# Mutations at the interface between a nanobody and an HPt domain-containing protein

## Target and binding site

The target is an HPt domain-containing protein from Bacteroidota, and the sequence used may represent a single domain. Its binding site is largely helical and mixes nonpolar side chains, including several methionines, with polar and charged ones. The binder is a nanobody (VHH).

Target sequence: MSEEKLYDLEQLNAIAAGNDDFVTKMVNMFLEMTPALVDRIEAGLQTQDWAEVRSAAHKMKPSVDMMGIKSLHDVVRGIEGNAKTESNLEQIPDLYFKLTDTLEKVYEQLRSR

Starting nanobody: QVQLQESGGGLVQAGGSLRLSCTTSGLTSSLKALSWFRQAPGEEREFVGAIVMIYGSADYADSVKGRFTISRDNAKNTFYLQMNSLKTEDTAVYYCAALLRWSDLPRGEYDYWGQGTQVTVSS

Folding the sequences together gives this model.
């Protein structure tokens, strides 16, 4: 084994009832749409636009959950929650780094499956 | 709590069209996915199609692709299955099913199911 798998498509496969085209379509949508949400979080951090950080993190939750990326479950919710309450804002850069580091690995794994 | 009610089933001639409805109630948050399944007597339940809310994207079993379409009316909390060019092989009880959460749920199945509506396609 070369590295630990960071995503889990078992729930999506079960929901699709063995329709592999549906699963592939969802994976492709994730790969296409998620980088833009990451860019929105980064832009909001640079300008201290916490409403934008919250909004982008909020939209990312279902897609991270659908891909079964368990290590990001609390990361995304931490970004959203801290931005929502404008508390513990100093933690968001570290959460953002963890988010981007994990997603880069997930993108590579999903593309090579 | 959460309830799904199918309606719109009936008898239709082959080549005809029918629109099924799945009315949702009792939701405290938005659905993550809504699907249609069907089951003929003595057969296993067969996937028909699903829509995933995050992307608004639907896909279908090969046997119905091009003939069936899933849509929704948020004002009425209702999803539709438009069935065109019906064949006798489409005869079945049709069920809608709802998924409320993607995250750490251990089971790979839908959270709620409707009671079903009968579709009969005559030659």
């Amino acid at each position: 084994m070369s590295e630990e798998k960071l995503y889990d498509l078992e729930q999506l496969n079960a929901i699709a009832a063995g329709n592999d085209d549906f699963v592939t379509k969802m994976v492709n949508m994730f790969l296409e749409m998620t980088p833009a949400l990451v860019d929105r979080i980064e832009a909001g951090l640079q300008t201290q636009d916490w409403a934008e950080v919250r909004s982008a993190a909020h939209k990312m939750k279902p897609s991270v959950d659908m891909m079964g990326i368990k290590s990001l479950h609390d990361v995304v919710r931490g970004i959203e929650g801290n931005a929502k309450t404008e508390s513990n804002l100093e933690q968001i850069p570290d959460l953002y780094f963890k988010l981007t580091d994990t997603l880069e690995k997930v993108y590579e794994q999903l593309r090579s499956r | 709590q959460v309830q799904l009610q199918e309606s719109g089933g009936g008898l239709v001639q082959a080549g005809g069209s029918l629109r099924l409805s799945c009315t949702t109630s009792g939701l405290t948050s938005s659905l993550k996915a809504l699907s249609w399944f069907r089951q003929a007597p003595g057969e296993e339940r067969e996937f028909v199609g699903a829509i995933v809310m995050i992307y608004g994207s639907a896909d279908y079993a090969d046997s119905v692709k091009g003939r069936f379409t899933i849509s929704r009316d948020n004002a009425k909390n209702t999803f539709y299955l438009q069935m065109n060019s019906l064949k006798t092989e489409d005869t079945a009880v049709y069920y809608c099913a709802a998924l409320l959460r993607w995250s750490d749920l251990p089971r790979g199945e839908y959270d709620y199911w409707g009671q079903g509506t009968q579709v009969t396609v005559s030659s």

Numbering is sequential along each chain and follows no antibody scheme. All structures and binding outcomes come from computed predictions of the interface, not from measurement. Each trial mutates the baseline, the best design so far, and is compared with it.

## CDR2 and CDR3 aromatic residues

Trial 1 introduces Y55S/L99I/W102V/Y110R. Binder Tyr55 lies against target Met29, Met33 and Met66, and Trp102 against target Gln11, Leu12, Ile15, Asp65 and Met66. Binder Leu99 and Tyr110 also meet Ile15, with Tyr110 hydrogen-bonding to its backbone. Predicted affinity is far lower, and no reliable binding mode emerges. Loss of aromatic surface is a plausible cause, although no mutation can be singled out.

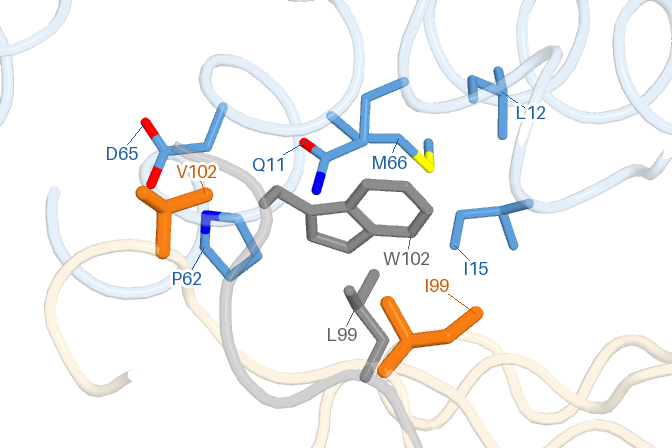
W102V and L99I, superimposed on the baseline pose near target Gln11, Ile15 and Met66, with old side chains gray, new ones orange and target residues blue. Here and below, any dashes link polar atoms that lie close in one sampled model; the text counts only contacts that most of the models share.

Trial 2 tests Y55I/S57L/D59I/S103N. Besides the methionine contacts of Tyr55, these positions supply a hydrogen bond from Ser57 to target Lys25, packing of Asp59 against target Phe22, and glancing contact from Ser103. The modelled interface deteriorates sharply. The nanobody cannot be placed with confidence, perhaps because so much of the CDR2 surface changes at once.

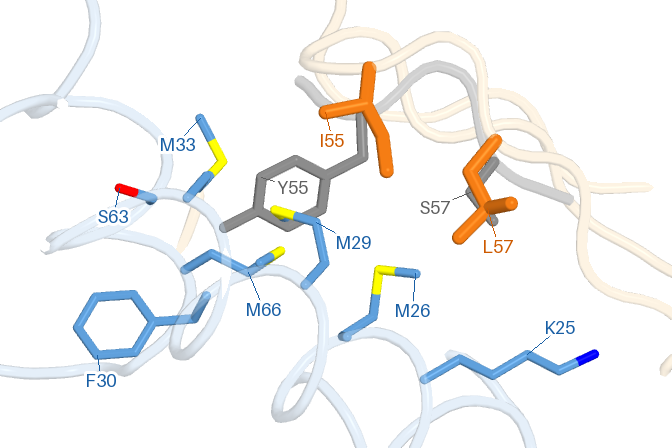
Y55I and S57L beside target Lys25, Met29, Met33 and Met66.

In trial 3, Y110F removes the hydroxyl from the tyrosine that both contacts and hydrogen-bonds to target Ile15. Predicted affinity is essentially unchanged, and the baseline stands. Phe110 keeps the packing without the bond, while binder Ser35 gains a bond to the Ile15 backbone. The hydroxyl therefore appears dispensable, possibly through this compensation.

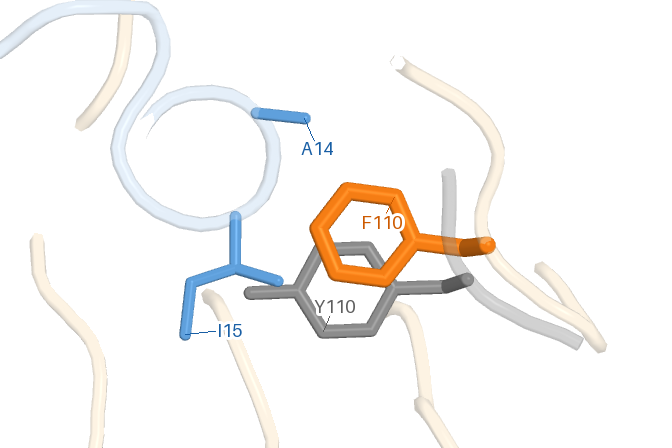
Y110F next to target Ala14 and Ile15.

Trial 4 combines Y55H/S57V/R107P/G108D. Binder Tyr55 and Ser57 engage the target methionines and Lys25, respectively, whereas Arg107 has no stable partner and Gly108 only grazes the target. The set is expected to reduce affinity greatly. Val57 reaches target Lys25 and Met29, and Pro107 reaches target Glu10, but His55 loses Met66. The salt bridge between binder Lys65 and target Asp21 also disappears. A smaller, more polar ring may cover the methionines poorly.

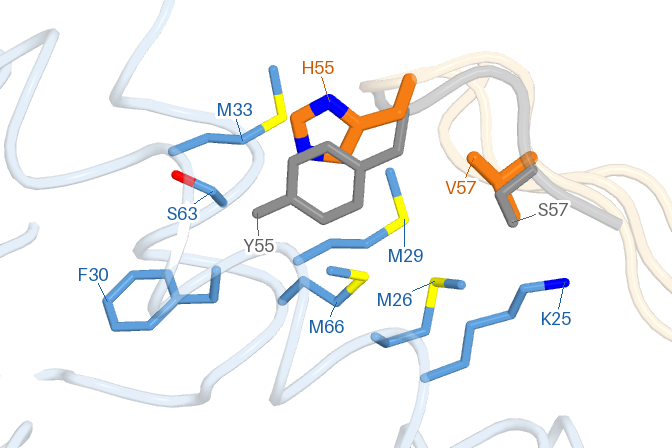
Y55H and S57V with target Lys25, Met29, Met33 and Met66.

## CDR1 and the interface rim

Trial 5 makes the CDR1 mutation A33V, where alanine has no persistent target contact. Predicted affinity is higher, and the variant becomes the baseline. Val33 now rests against target Ile15, suggesting that its branched nonpolar side chain fills space alanine leaves open. Elsewhere, binder Asp59 gains a hydrogen bond to the backbone of target Phe22, and binder Phe47 loses contact with target Ala16.

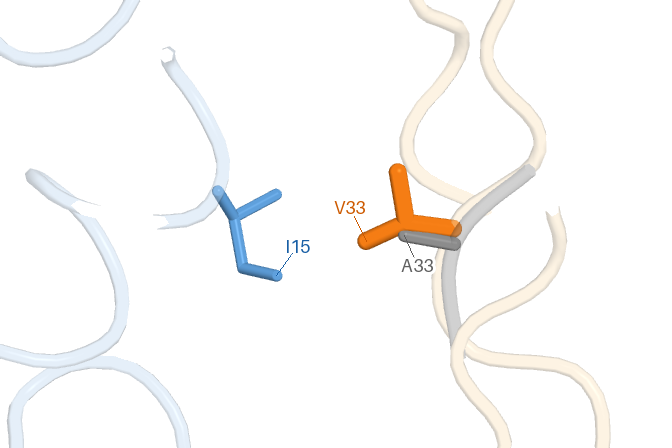
A33V beside target Ile15.

Trial 6 applies P106A to a CDR3 proline that does not consistently touch the target. The modelled interface deteriorates severely, leaving no dependable pose. Direct contacts do not explain this result, though an effect on loop conformation is possible.

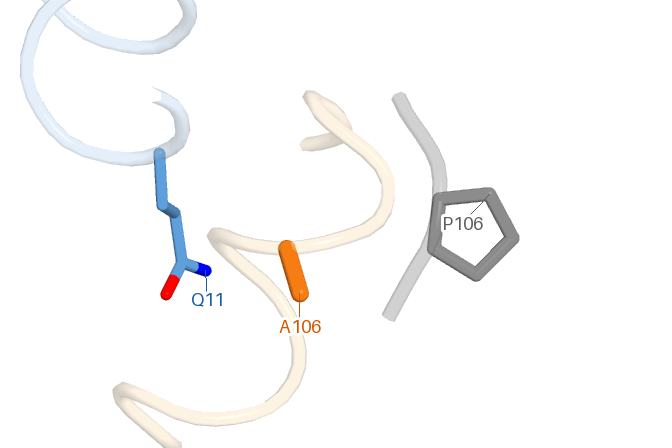
P106A, overlaid on the baseline pose, near target Gln11.

Trial 7 comprises A50S/S57L/S103R/G108I. Binder Ala50 contacts target Phe22, Ser57 bonds to target Lys25, the Ser103 backbone bonds to target Gln11, and Gly108 skims the surface. Predicted affinity stays about level, so the mutations are not retained. Leu57 lies against target Phe22, Lys25 and Met26, Ile108 meets target Gln11, Ala14 and Ile15, and Arg103 keeps the backbone bond. However, Ser50 leaves Phe22 and binder Ala58 loses its backbone bond to Lys25, so gains and losses may cancel.

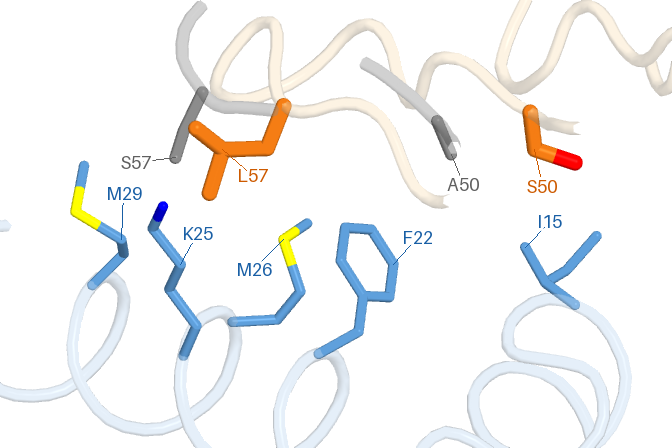
S57L and A50S among target Ile15, Phe22, Lys25 and Met26.

## CDR2 and the helix bearing Phe22 and Lys25

In trial 8, M53L alters a CDR2 residue with no lasting target contact. The modelled interface is about as good as before, and Met53 stays. Leucine likewise finds no partner, which probably explains why this conservative exchange is tolerated.

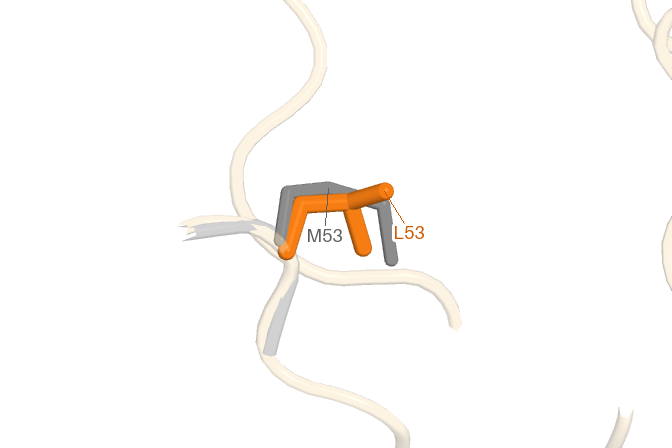
M53L, with no target residue near enough to be drawn.

Trial 9 introduces I54P/Y55R/D59E/R101Y. Binder Ile54 contacts target Pro62, Tyr55 covers the target methionines, now including Met26, Asp59 engages target Phe22 and Lys25, and Arg101 brushes target Gln11. These mutations are expected to reduce affinity substantially, and the complex has no well-defined arrangement. Proline may distort CDR2, while arginine would bring a charge to a nonpolar patch.

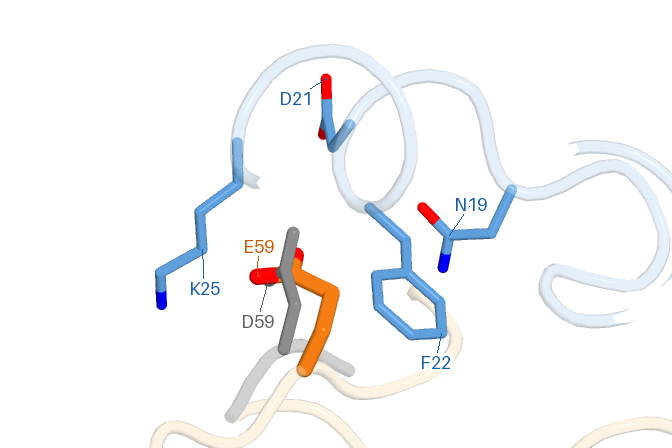
D59E near target Asn19, Asp21, Phe22 and Lys25.

Trial 10 tests S57Y/A58V/S103G/Y110F. The original residues all hydrogen-bond to the target: Ser57 and Ala58 to Lys25, Ser103 to Gln11, and Tyr110 to Ile15. Predicted affinity is much lower. Tyr57 leans on target Lys25 and Met26 and Gly103 keeps its backbone bond, but Val58 disengages. Framework links from Tyr60 to target Asn19 and from Lys65 to target Asp21 also vanish. Since Y110F alone is neutral in the starting design, crowding around CDR2 is a likelier explanation.

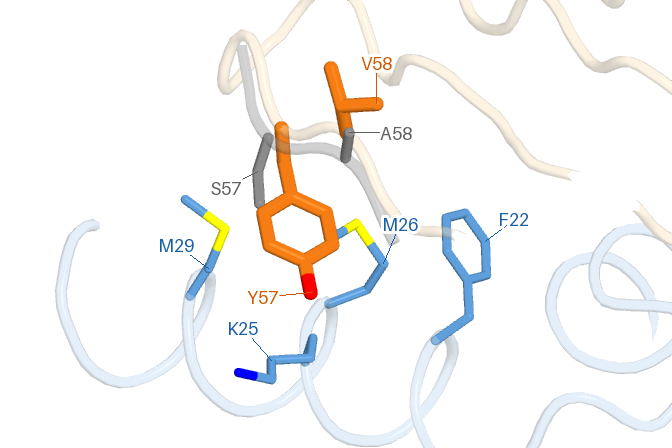
S57Y and A58V facing target Phe22, Lys25, Met26 and Met29.

## CDR3 and the helix bearing Gln11 and Ile15

Trial 11 applies L99T to a leucine that sits against target Ile15. This mutation alone makes predicted affinity far lower. Thr99 scarcely reaches Ile15, and a contact gained between binder Trp102 and Ile15 does not compensate. The position appears to need the reach and nonpolar character of leucine.

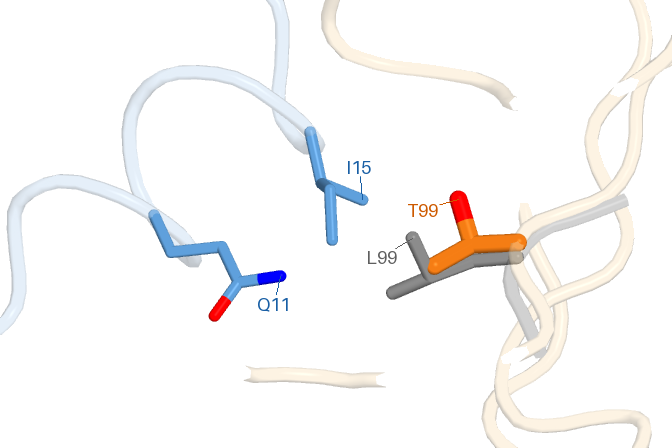
L99T beside target Gln11 and Ile15.

Trial 12 combines I54R/S57A/L99P/S103R, at residues that contact target Pro62, Lys25, Ile15 and Gln11, respectively. The modelled interface deteriorates markedly, and new contacts cannot be assigned reliably. Given trial 11, L99P is a reasonable suspect, since proline removes the leucine side chain and restricts the backbone. The other mutations may contribute.

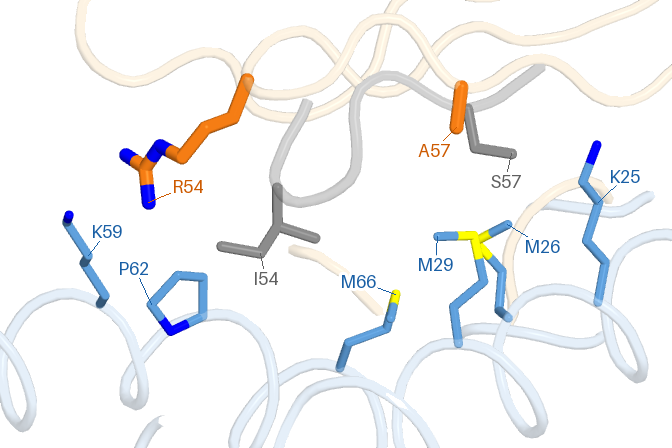
I54R and S57A, placed on the baseline pose, near target Lys25, Met29, Pro62 and Met66.

In trial 13, S103T adds a methyl group to the serine whose backbone bonds to target Gln11. No appreciable change in affinity is expected, and serine is kept. Thr103 makes only marginal contact with Gln11, which suggests that this bond contributes little.

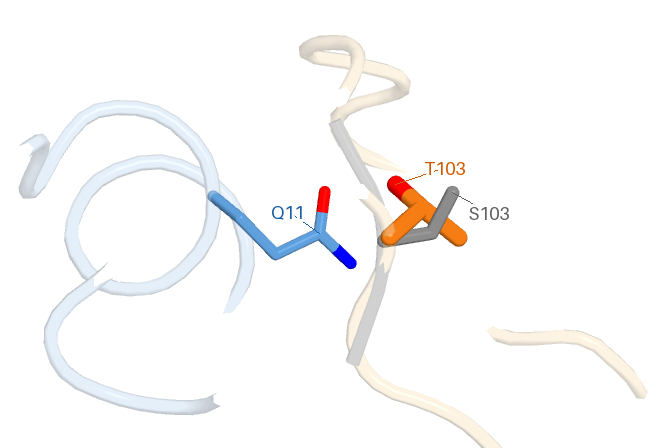
S103T next to target Gln11.

Trial 14 introduces S57Y/R101Q/D104E/Y110I. Binder Ser57 bonds to target Lys25, Arg101 grazes target Gln11, Asp104 contacts target Lys70, and Tyr110 engages target Ile15. Predicted affinity falls far below the baseline. Gln101 and Glu104 behave like their predecessors, but Ile110 almost loses Ile15. Tyr57 meets target Met26 and Met29, and binder Asp59 gains a salt bridge to Lys25, while the backbone bonds from binder Ala58 and Tyr60 break. Both the missing ring at 110 and the bulk at 57 may matter.

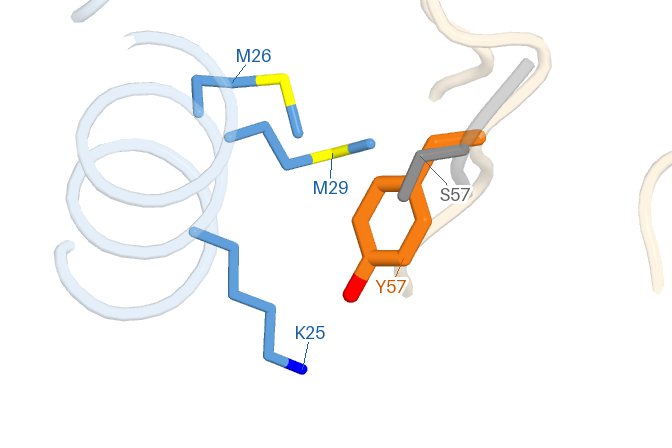
S57Y with target Lys25, Met26 and Met29.

Trial 15 tests D59P/L99G/G108L/E109Y. Binder Asp59 engages target Phe22 and Lys25, and Leu99 contacts target Ile15, which Gly108 and Glu109 touch only lightly. A large reduction in affinity is expected, and the binding orientation is uncertain. Removing the leucine side chain and placing proline in CDR2 could weaken both sides of the interface.

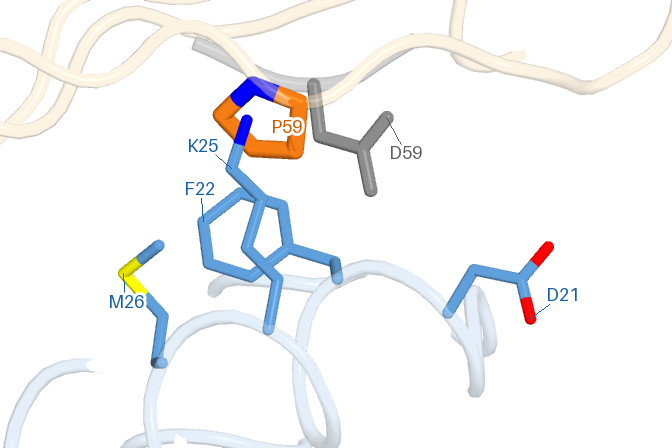
D59P near target Asp21, Phe22, Lys25 and Met26.

## Loop positions around the core

Trial 16 comprises K32N/S57A/D104G/P106A. Binder Lys32 brushes target Pro62, Ser57 bonds to target Lys25, Asp104 contacts target Lys70, and Pro106 lacks a stable partner. The modelled interface improves, and all four mutations enter the baseline. Ala57 meets target Met29, the Gly104 backbone bonds to target Gln11, and binder Trp102 gains contact with target Ile15. Asn32 and Ala106 touch the target only faintly. Glycine may let CDR3 settle closer, but no mutation can be credited separately. P106A, very unfavorable alone, evidently depends on its context.

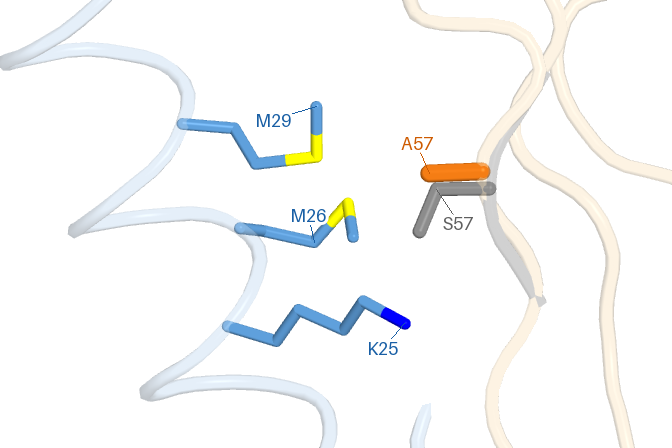
S57A beside target Lys25, Met26 and Met29.

Trial 17 combines L31I/G56D/R101S/E109R. Binder Leu31 and Gly56 have no regular target contact, while Arg101 and Glu109 skim target Gln11 and Ile15, respectively. Predicted affinity is comparable, and the baseline is retained. The new side chains also remain peripheral, which may explain the tolerance to altered charge. Among the shifts elsewhere, binder Tyr55 gains contact with target Phe30 and Ala57 loses target Met29.

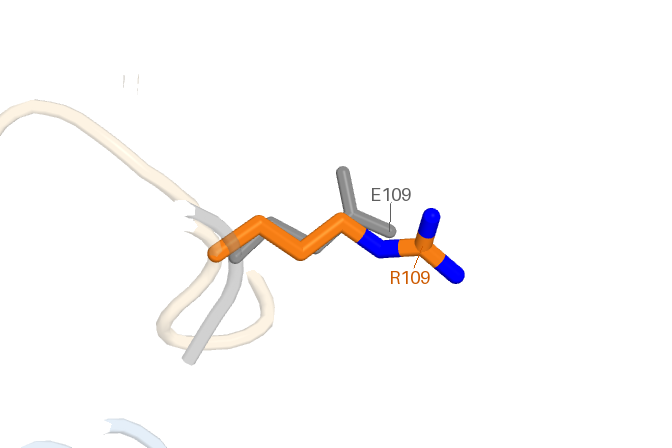
E109R, with no target residue within drawing distance.

## The complete interface

The best design overall comes from trial 16 and carries K32N/A33V/S57A/D104G/P106A. Its interface is confidently modelled, and its predicted affinity is far higher than that of the starting nanobody.

Final nanobody: QVQLQESGGGLVQAGGSLRLSCTTSGLTSSLNVLSWFRQAPGEEREFVGAIVMIYGAADYADSVKGRFTISRDNAKNTFYLQMNSLKTEDTAVYYCAALLRWSGLARGEYDYWGQGTQVTVSS

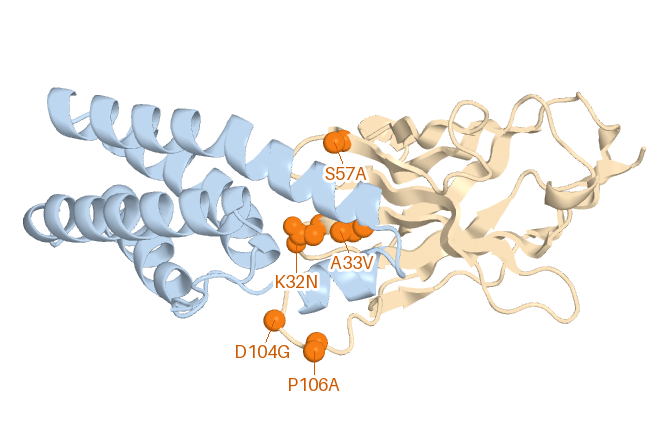
The whole final complex, with the target pale blue, the binder pale orange and side chains that differ from the start as orange spheres.

The predictions favor a binder that surrounds target Ile15 with nonpolar side chains: valine at 33, leucine at 99, tryptophan at 102 and an aromatic ring at 110. Single mutations support Val33 and Leu99 most directly. On the CDR2 side, the favored designs keep Tyr55 over the target methionines, Ile54 against target Pro62, and Val52 and Asp59 against target Phe22, although this evidence comes from contacts and combined mutations. The framework also participates, with Phe37 and Phe47 at target Ala17, the Tyr60 backbone at target Asn19, and Lys65 paired with target Asp21.

At the rim, the predictions favor small residues at binder positions 57, 104 and 106, introduced together with Asn32. They disfavor shortening Leu99, removing Pro106 in isolation, and every tested combination that replaces Tyr55 or puts tyrosine at 57. Overall, the models reward extending the nonpolar cover around target Ile15 while preserving aromatic packing on the methionine patch.